# Minibinder variants against a DUF2071 domain

The target was a DUF2071 domain-containing protein from the PVC group.

Target sequence: MKNPHLFTMTERLLAARERPARKPVMYQRWEDLFFMHWECPVGLLQPLLPSGLTIDTYEGVAHIGIVGFQMRGVRPAGFPALPWLSAFNELNVRLYVRDASGEPGVYFLSLDCDRGPAVMLARSFFSLPYEFAKFTVRPGFQMNCVRNTQKQTASFSWQGMGSPKPSLPGSLEFHLVERYSFFTKHRNRLLRGQVYHSPYEICTAVVTQWSDLPLVWDGLPPIARSPDLVHCSRGVKVEAFGLVPAFE

Starting binder: MSEKIKKKMEELLEKVEKGEMSKDDIFEAIREILAAAKGESAEDLKKIFDHLHKTFEVFDKLNS

Folding the sequences together gives this model.
């Protein structure tokens, strides 16, 4: 008999991909993404979460993710795409979680961004832990990031292998990349934000340069080894929706 | 840009400089000003966002 917990997790992840029957508050494109994941003990990660969230494991194993990409066409609903807001780079550190109802999502430890007005909007509308950072992005899948409060540069270089395709439901990569909710704490309440996009088309990537500095910037011990899994995607068009209460 | 929006932005900066705004208050004020700014020209939206971003930076400095 298959693991009953795995069936429940996969069914919930699939259900979470449905577009909400609400009007979006923001439109975005996420382009040229990398997803770098390390296995990490639950005992190190669980204390980082606010009450109401549990680490979401895959076959008993927990992961931490560093995800980098370029945001394009960013605009709040009712506004045009403004040049000084609509494009920026992002590097985030995230955990994979569920709320009390079993709703799957991510919990962000940090999101580094090189556009001040975007940092202001994200903090104001989504209660997300955005930080100002400087980026250099070069052709050939290279990204450098240094958070404004830090001195050392986090450097990433990757190359996708083969043709991108949607992840298989029930697989580890599906569990890690097909996340459509994020959770945040605001005024001592757990809130859930949601995005809608088509499933990622991903491929495995080889990594020629990687950094665990974003974990260290967030107060975690260094992992000091290459990522256990690396994937990349060309991108998706995204709708973002306003925060609602999460189940605690 | 409307005088109402301009007045709201000036009042917000003044309150922030005086230390009269909580984190939740400033985010609510920013949301309210941006809601009122829907339909403004791109030029005026730039001025609004620049002012709000400056106000936000003052807030962060005072609360760092």
């Amino acid at each position: 008999m298959k693991n009953p917990h795995l069936f429940t997790m996969t069914e919930r992840l699939l259900a979470a991909r449905e577009r909400p029957a609400r009007k979006p508050v923001m439109y975005q494109r996420w382009e040229d993404l990398f997803f770098m994941h390390w296995e990490c003990p639950v005992g190190l990660l669980q204390p980082l979460l606010p009450s109401g969230l549990t680490i979401d494991t895959y076959e008993g194993v927990a992961h931490i993710g560093i995800v980098g990409f370029q945001m394009r066409g960013v605009r709040p609903a009712g506004f045009p795409a403004l040049p000084w807001l609509s494009a920026f780079n992002e590097l985030n550190v995230r955990l994979y979680v569920r709320d009390a109802s079993g709703e799957p999502g991510v919990y962000f430890l940090s999101l580094d961004c090189d556009r001040g007005p975007a940092v202001m909007l994200a903090r104001s509308f989504f209660s997300l832990p955005y930080e100002f950072a400087k980026f250099t992005v070069r052709p050939g899948f290279q990204m450098n990031c240094v958070r404004n409060t830090q001195k050392q540069t986090a450097s990433f270089s990757w190359q996708g292998m083969g043709s991108p395709k949607p992840s298989l439901p029930g697989s580890l990569e599906f569990h890690l990349v097909e996340r459509y909710s994020f959770f945040t704490k605001h005024r001592n309440r757990l809130l859930r934000g949601q995005v809608y996009h088509s499933p990622y088309e991903i491929c495995t990537a080889v990594v020629t340069q990687w950094s665990d500095l974003p974990l260290v910037w967030d107060g975690l011990p260094p992992i000091a080894r290459s990522p256990d899994l690396v994937h990349c995607s060309r991108g998706v068009k995204v709708e973002a929706f306003g925060l609602v209460p999460a189940f605690e | 840009m409307s005088e109402k929006i301009k007045k709201k932005m000036e009042e917000l900066l003044e309150k922030v400089e005086k230390g009269e705004m909580s984190k939740d208050d400033i985010f609510e004020a920013i949301r309210e000003i941006l809601a009122a700014a829907k339909g403004e020209s791109a030029e005026d939206l730039k001025k609004i966002f620049d002012h709000l971003h400056k106000t936000f930076e003052v807030f962060d400095k005072l609360n760092s």

Every structure and binding effect described here was computed rather than measured.

## Mutant 1

Changing the binder's aspartate 24 to lysine and leucine 34 to phenylalanine gave a large predicted loss. In the starting design, the template for this comparison, Asp24 formed a salt bridge with target Arg187 and Leu34 rested against target Phe125. The mutant could not be placed reliably, so charge repulsion and crowding were only possible explanations.

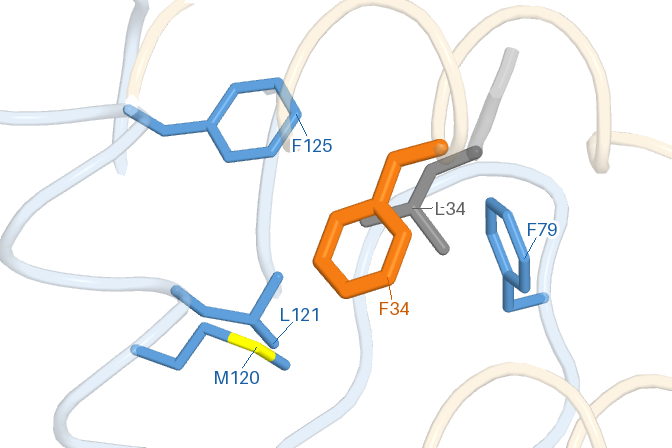
Leucine 34 to phenylalanine, with the old side chain gray, the new one orange, and target Phe79, Met120, Leu121 and Phe125 blue. Only one of the repeated predictions is pictured each time, with dashes for its possible hydrogen bonds; the text follows the consensus of the predictions, so the two can differ.

## Mutant 2

Aspartate 24 to arginine, with phenylalanine 56 to leucine, was expected to reduce affinity. The charge facing target Arg187 was again reversed, and the ring that had covered target Met120 and Arg123 was gone. Either could have mattered, but the modelled complex was too uncertain to show new contacts.

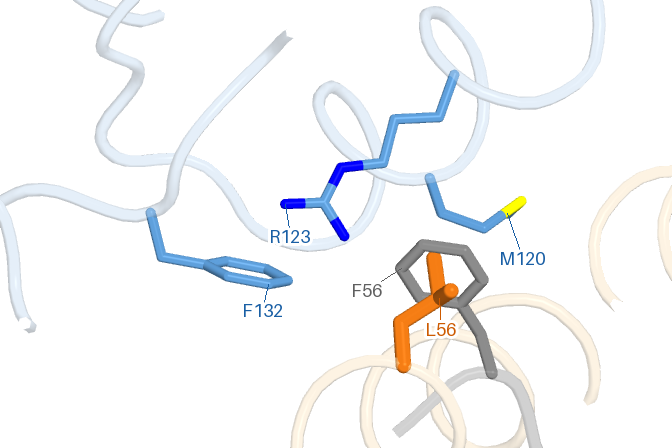
Phenylalanine 56 to leucine beside target Met120, Arg123 and Phe132.

## Mutant 3

Leucine 45 to lysine and phenylalanine 49 to threonine were together predicted to be very harmful. On the binder's third helix, Leu45 had met target Phe79, Pro80 and Leu82, while Phe49 lay among target Phe79, Trp84, Leu85 and Met120. No dependable binding geometry emerged, but charged or small polar side chains probably suited this greasy patch poorly.

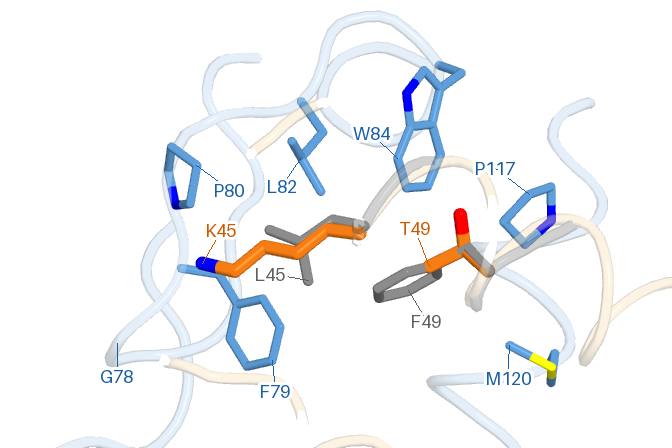
Leucine 45 to lysine and phenylalanine 49 to threonine, overlaid on the template's pose near target Phe79, Pro80, Leu82 and Trp84.

## Mutant 4

A large predicted loss followed arginine 31 to tyrosine and leucine 34 to isoleucine. Both original residues had touched target Phe125, and Arg31 also hydrogen-bonded to the backbone of target Ser124. With the mutant's placement uncertain, the contacts could not explain the loss or assign it to either mutation.

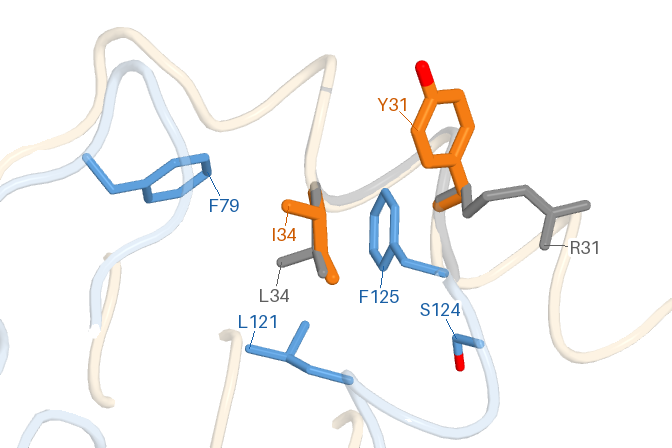
Arginine 31 to tyrosine and leucine 34 to isoleucine, overlaid on the template's pose near target Phe79, Leu121, Ser124 and Phe125.

## Mutant 5

Phenylalanine 49 to glutamine, paired with aspartate 60 to glutamate, was expected to hurt badly. Binder Asp60 had formed a salt bridge with target Arg123, and glutamate at least kept the charge. Putting an amide in place of a ring on the hydrophobic patch seemed the likelier cause, though there was no trustworthy complex to check.

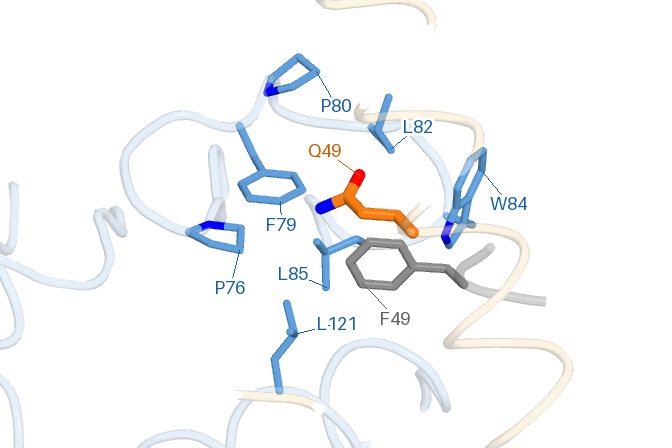
Phenylalanine 49 to glutamine among target Phe79, Leu82, Trp84 and Leu85.

## Mutant 6

Changing phenylalanine 27 to asparagine and alanine 35 to glutamate gave a large predicted gain. Binder Asn27 lay against target Arg123 and Ser124, as the ring had, and a small amide may have suited those polar neighbours better. Binder Glu35 reached target Phe125, whereas alanine had made no lasting contact. Nearby, binder Glu28 gained a salt bridge with target Arg187. Neither mutation could be credited alone, and both passed into the new template.

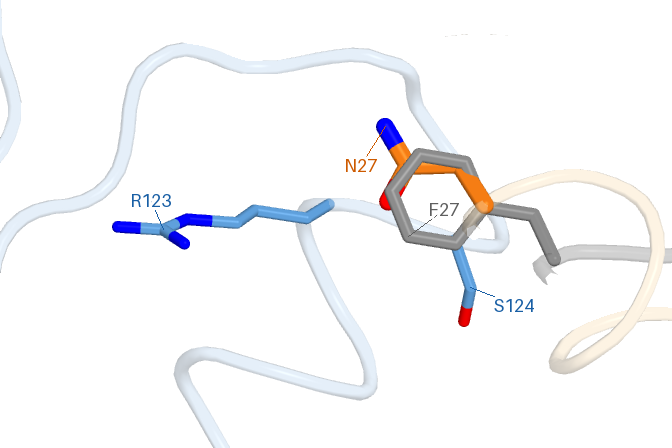
Phenylalanine 27 to asparagine beside target Arg123 and Ser124.

## Mutant 7

On the new template, alanine 42 to glutamine and leucine 45 to methionine were expected to reduce affinity sharply. Position 42 only grazed the target with either residue. Binder Leu45 had nestled against target Phe79, Pro80 and Trp84, but methionine merely brushed Trp84. That looser fit probably outweighed a new contact between binder Phe56 and target Val119.

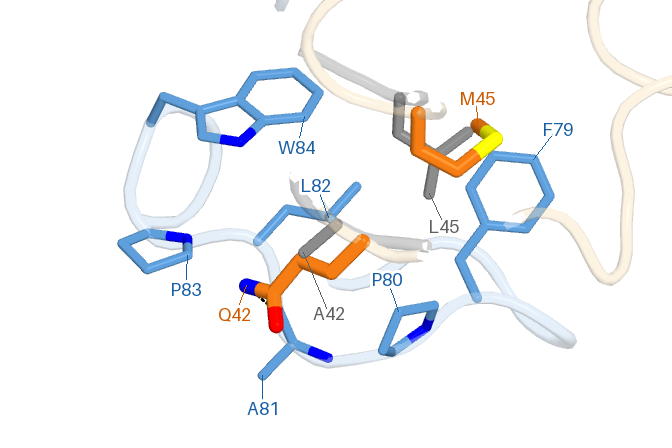
Alanine 42 to glutamine and leucine 45 to methionine along target residues Phe79 through Trp84.

## Mutant 8

Leucine 34 to tryptophan with leucine 52 to isoleucine was predicted to be very harmful. The tryptophan touched target Phe79 and Met120 as well as Phe125, and position 52 stayed on target Met120. Hydrogen bonds also appeared to target His186 and the Arg123 backbone. However, binder Glu35 left target Phe125 and binder Phe49 left target Phe79, suggesting that the bulky indole made its contacts at its neighbours' expense.

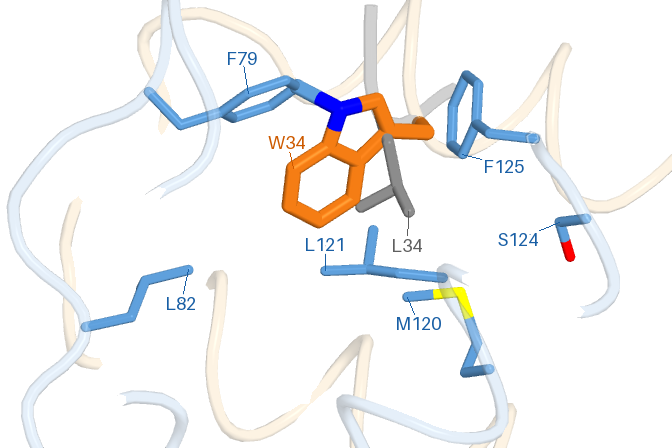
Leucine 34 to tryptophan among target Phe79, Met120, Leu121 and Phe125.

## Mutant 9

Arginine 31 to alanine and phenylalanine 56 to methionine produced a predicted loss. Both positions kept their partners, with Met56 adding target Met120, and hydrogen bonds formed elsewhere to target Ser124 and His186. Binder Glu35 came away from target Phe125, but otherwise the contacts did little to explain the result.

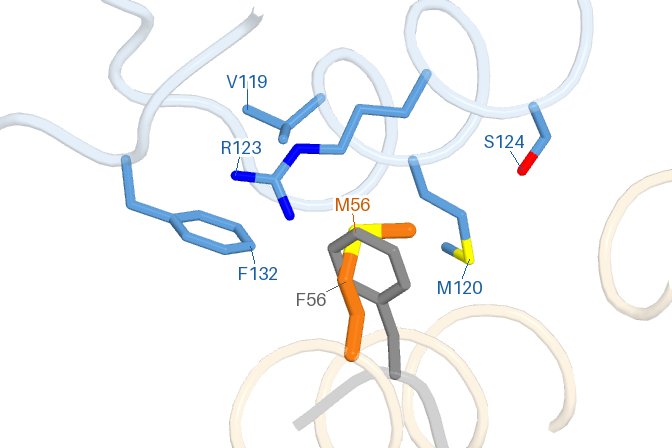
Phenylalanine 56 to methionine near target Val119, Met120, Arg123 and Phe132.

## Mutant 10

Mutating aspartate 24 to serine and leucine 45 to serine was expected to hurt severely. Ser24 still touched target Arg187 but gave up the hydrogen bond to its backbone and the contact with target His186. Ser45 only skimmed the hydrophobic target loop, presumably being too short and polar to replace leucine. Binder Leu34 picked up target Phe79, while binder Glu35 lost target Phe125.

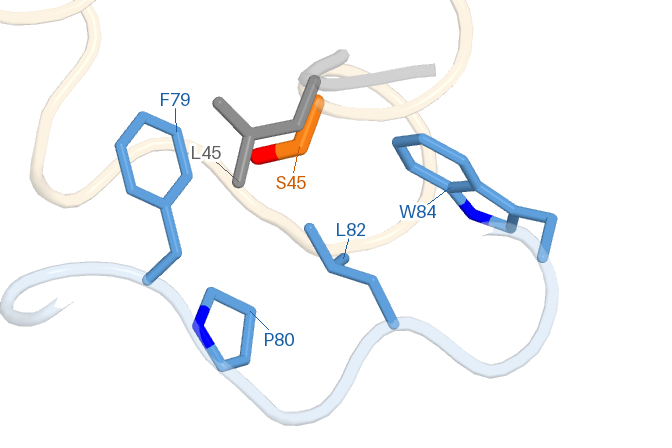
Leucine 45 to serine facing target Phe79, Pro80, Leu82 and Trp84.

## Mutant 11

For glutamate 28 to leucine with glycine 39 to leucine, the predicted loss was large. Leu28 could not keep the salt bridge to target Arg187, and Leu39 found no stable partner where the loop glycine had grazed target Gly78. Some packing was gained elsewhere, but binder Asn27 left target Ser124 and binder Asp60 approached the like-charged target Glu131. Poorer electrostatics or a strained binder loop could have been responsible.

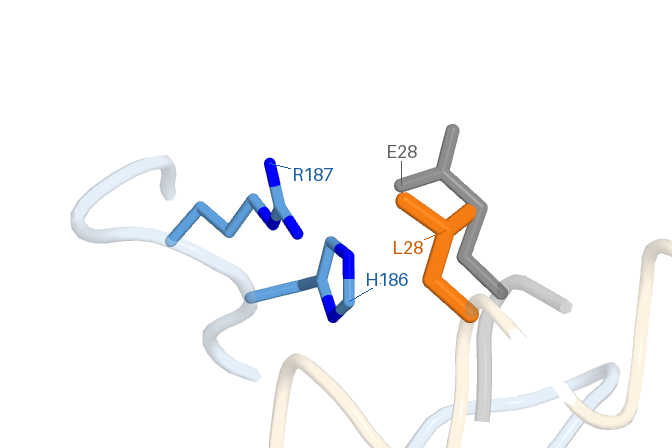
Glutamate 28 to leucine beside target His186 and Arg187.

## Mutant 12

Asparagine 27 to glutamine and lysine 46 to leucine were expected to reduce affinity greatly. Gln27 kept its packing partners and added hydrogen bonds to target Ser127 and His186, while Leu46 remained on target Trp84. The only contact lost was that of binder Glu35 with target Phe125, leaving the size of the effect largely unexplained.

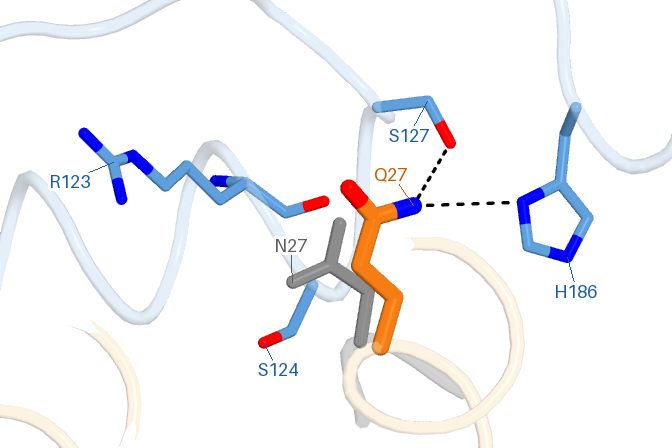
Asparagine 27 to glutamine with target Arg123, Ser124, Ser127 and His186.

## Mutant 13

Glutamate 28 to aspartate and leucine 34 to isoleucine were expected to enhance affinity. The shorter acid kept the salt bridge with target Arg187 and added a hydrogen bond to target His186, while Ile34 spanned target Phe125 and now Phe79. Binder Asp24 gained hydrogen bonds to the same histidine and arginine, and binder His53 reached target Pro117.

Both mutations entered the template, their separate contributions unknown. Since Ile34 had also appeared in mutant 4, that earlier loss probably reflected the accompanying tyrosine or the different background.

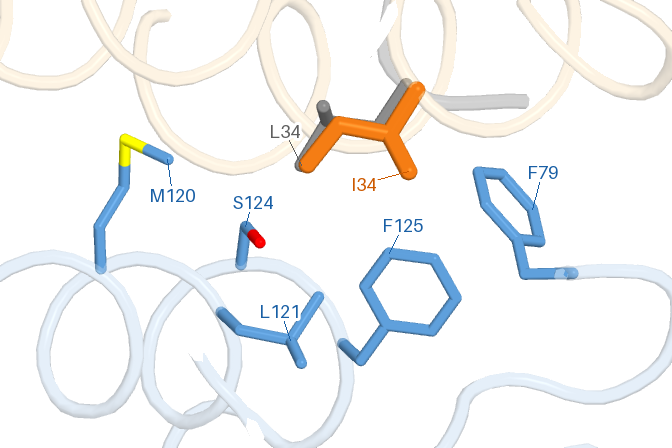
Leucine 34 to isoleucine among target Phe79, Met120, Leu121 and Phe125.

## Mutant 14

Against this updated template, aspartate 24 to glutamate with lysine 46 to valine was predicted to be harmful. Glu24 gained a salt bridge with target Arg187 but lost the hydrogen bond to target His186. Valine scarcely reached target Trp84, where the long lysine side chain had lain, and binder Leu45 lost target Leu82. Side-chain length may have mattered at both sites.

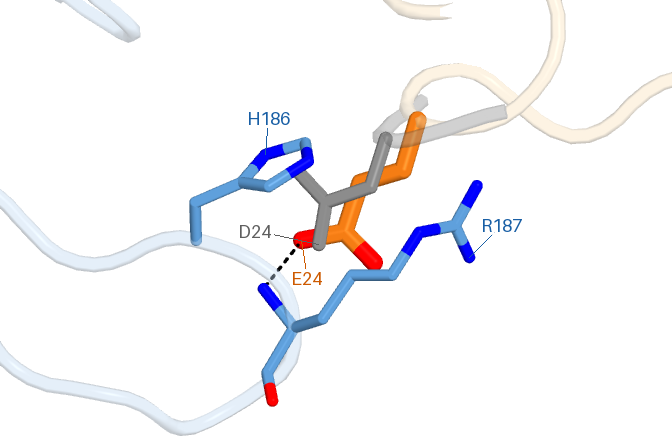
Aspartate 24 to glutamate beside target His186 and Arg187.

## Mutant 15

Aspartate 25 to glutamate and phenylalanine 49 to serine brought a heavy predicted loss. Position 25 lost its salt bridge with target Arg187, and Ser49 retained target Trp84 but no longer reached Leu85 or Met120. Binder Asp24 also lost a backbone hydrogen bond to target Arg187, and binder His53 left target Pro117. Both the polar and hydrophobic regions appeared to suffer.

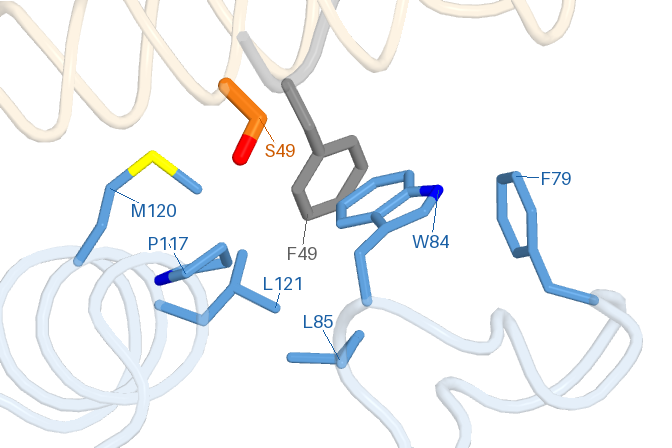
Phenylalanine 49 to serine among target Phe79, Trp84, Leu85 and Met120.

## Mutant 16

Leucine 45 to phenylalanine, together with histidine 53 to arginine, was expected to hurt greatly. Phe45 kept target Phe79 but traded Pro80 and Leu82 for Trp84, while Arg53 kept target Gly116 but traded Pro117 for Phe132. Binder Asn27 and Phe49 gained contacts as binder Asp24, Ile34 and Phe56 lost some, hinting that the larger side chains had shifted the whole fit. The template stayed unchanged.

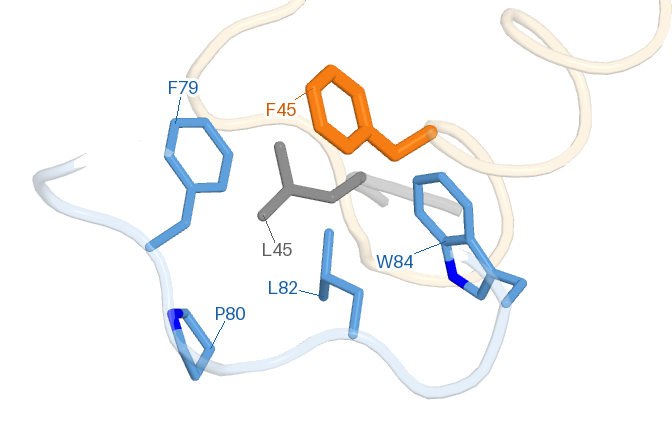
Leucine 45 to phenylalanine against target Phe79, Pro80, Leu82 and Trp84.

## What this target wants from a binder

The best design was mutant 13, a large predicted gain over the start. It carried phenylalanine 27 to asparagine, glutamate 28 to aspartate, leucine 34 to isoleucine and alanine 35 to glutamate.

Final binder: MSEKIKKKMEELLEKVEKGEMSKDDINDAIREIIEAAKGESAEDLKKIFDHLHKTFEVFDKLNS

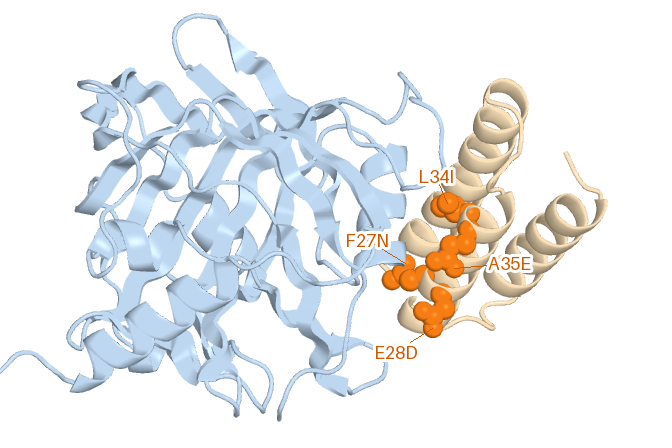
The final complex, with the target pale blue, the binder pale orange and side chains differing from the start as orange spheres.

Because mutations came in pairs, preferences at single positions remained inferences. On the binder's second helix, the predictions favored aspartates at 24, 25 and 28 facing the target's His186 and Arg187 loop, and a compact asparagine at 27 against target Arg123 and Ser124. Further along, they favored Arg31, Ile34 and Glu35 gathered around target Phe125. The Glu35 contact vanished in several poorer mutants.

On the third helix, the predictions favored leucine at 45 and phenylalanine at 49 against the hydrophobic target loop from Phe79 to Leu85. Every mutant that altered either had a large predicted loss. The preferred design also kept binder Lys46 on target Trp84, His53 by target Gly116 and Pro117, Leu52 and Phe56 over target Met120, and Asp60 paired with target Arg123.

The predictions argued against positive or hydrophobic replacements for the acids near target Arg187, polar residues at binder positions 45 and 49, and aromatic bulk at 34 or 45. Extra contacts alone were a poor guide, as they often came with the loss of others nearby.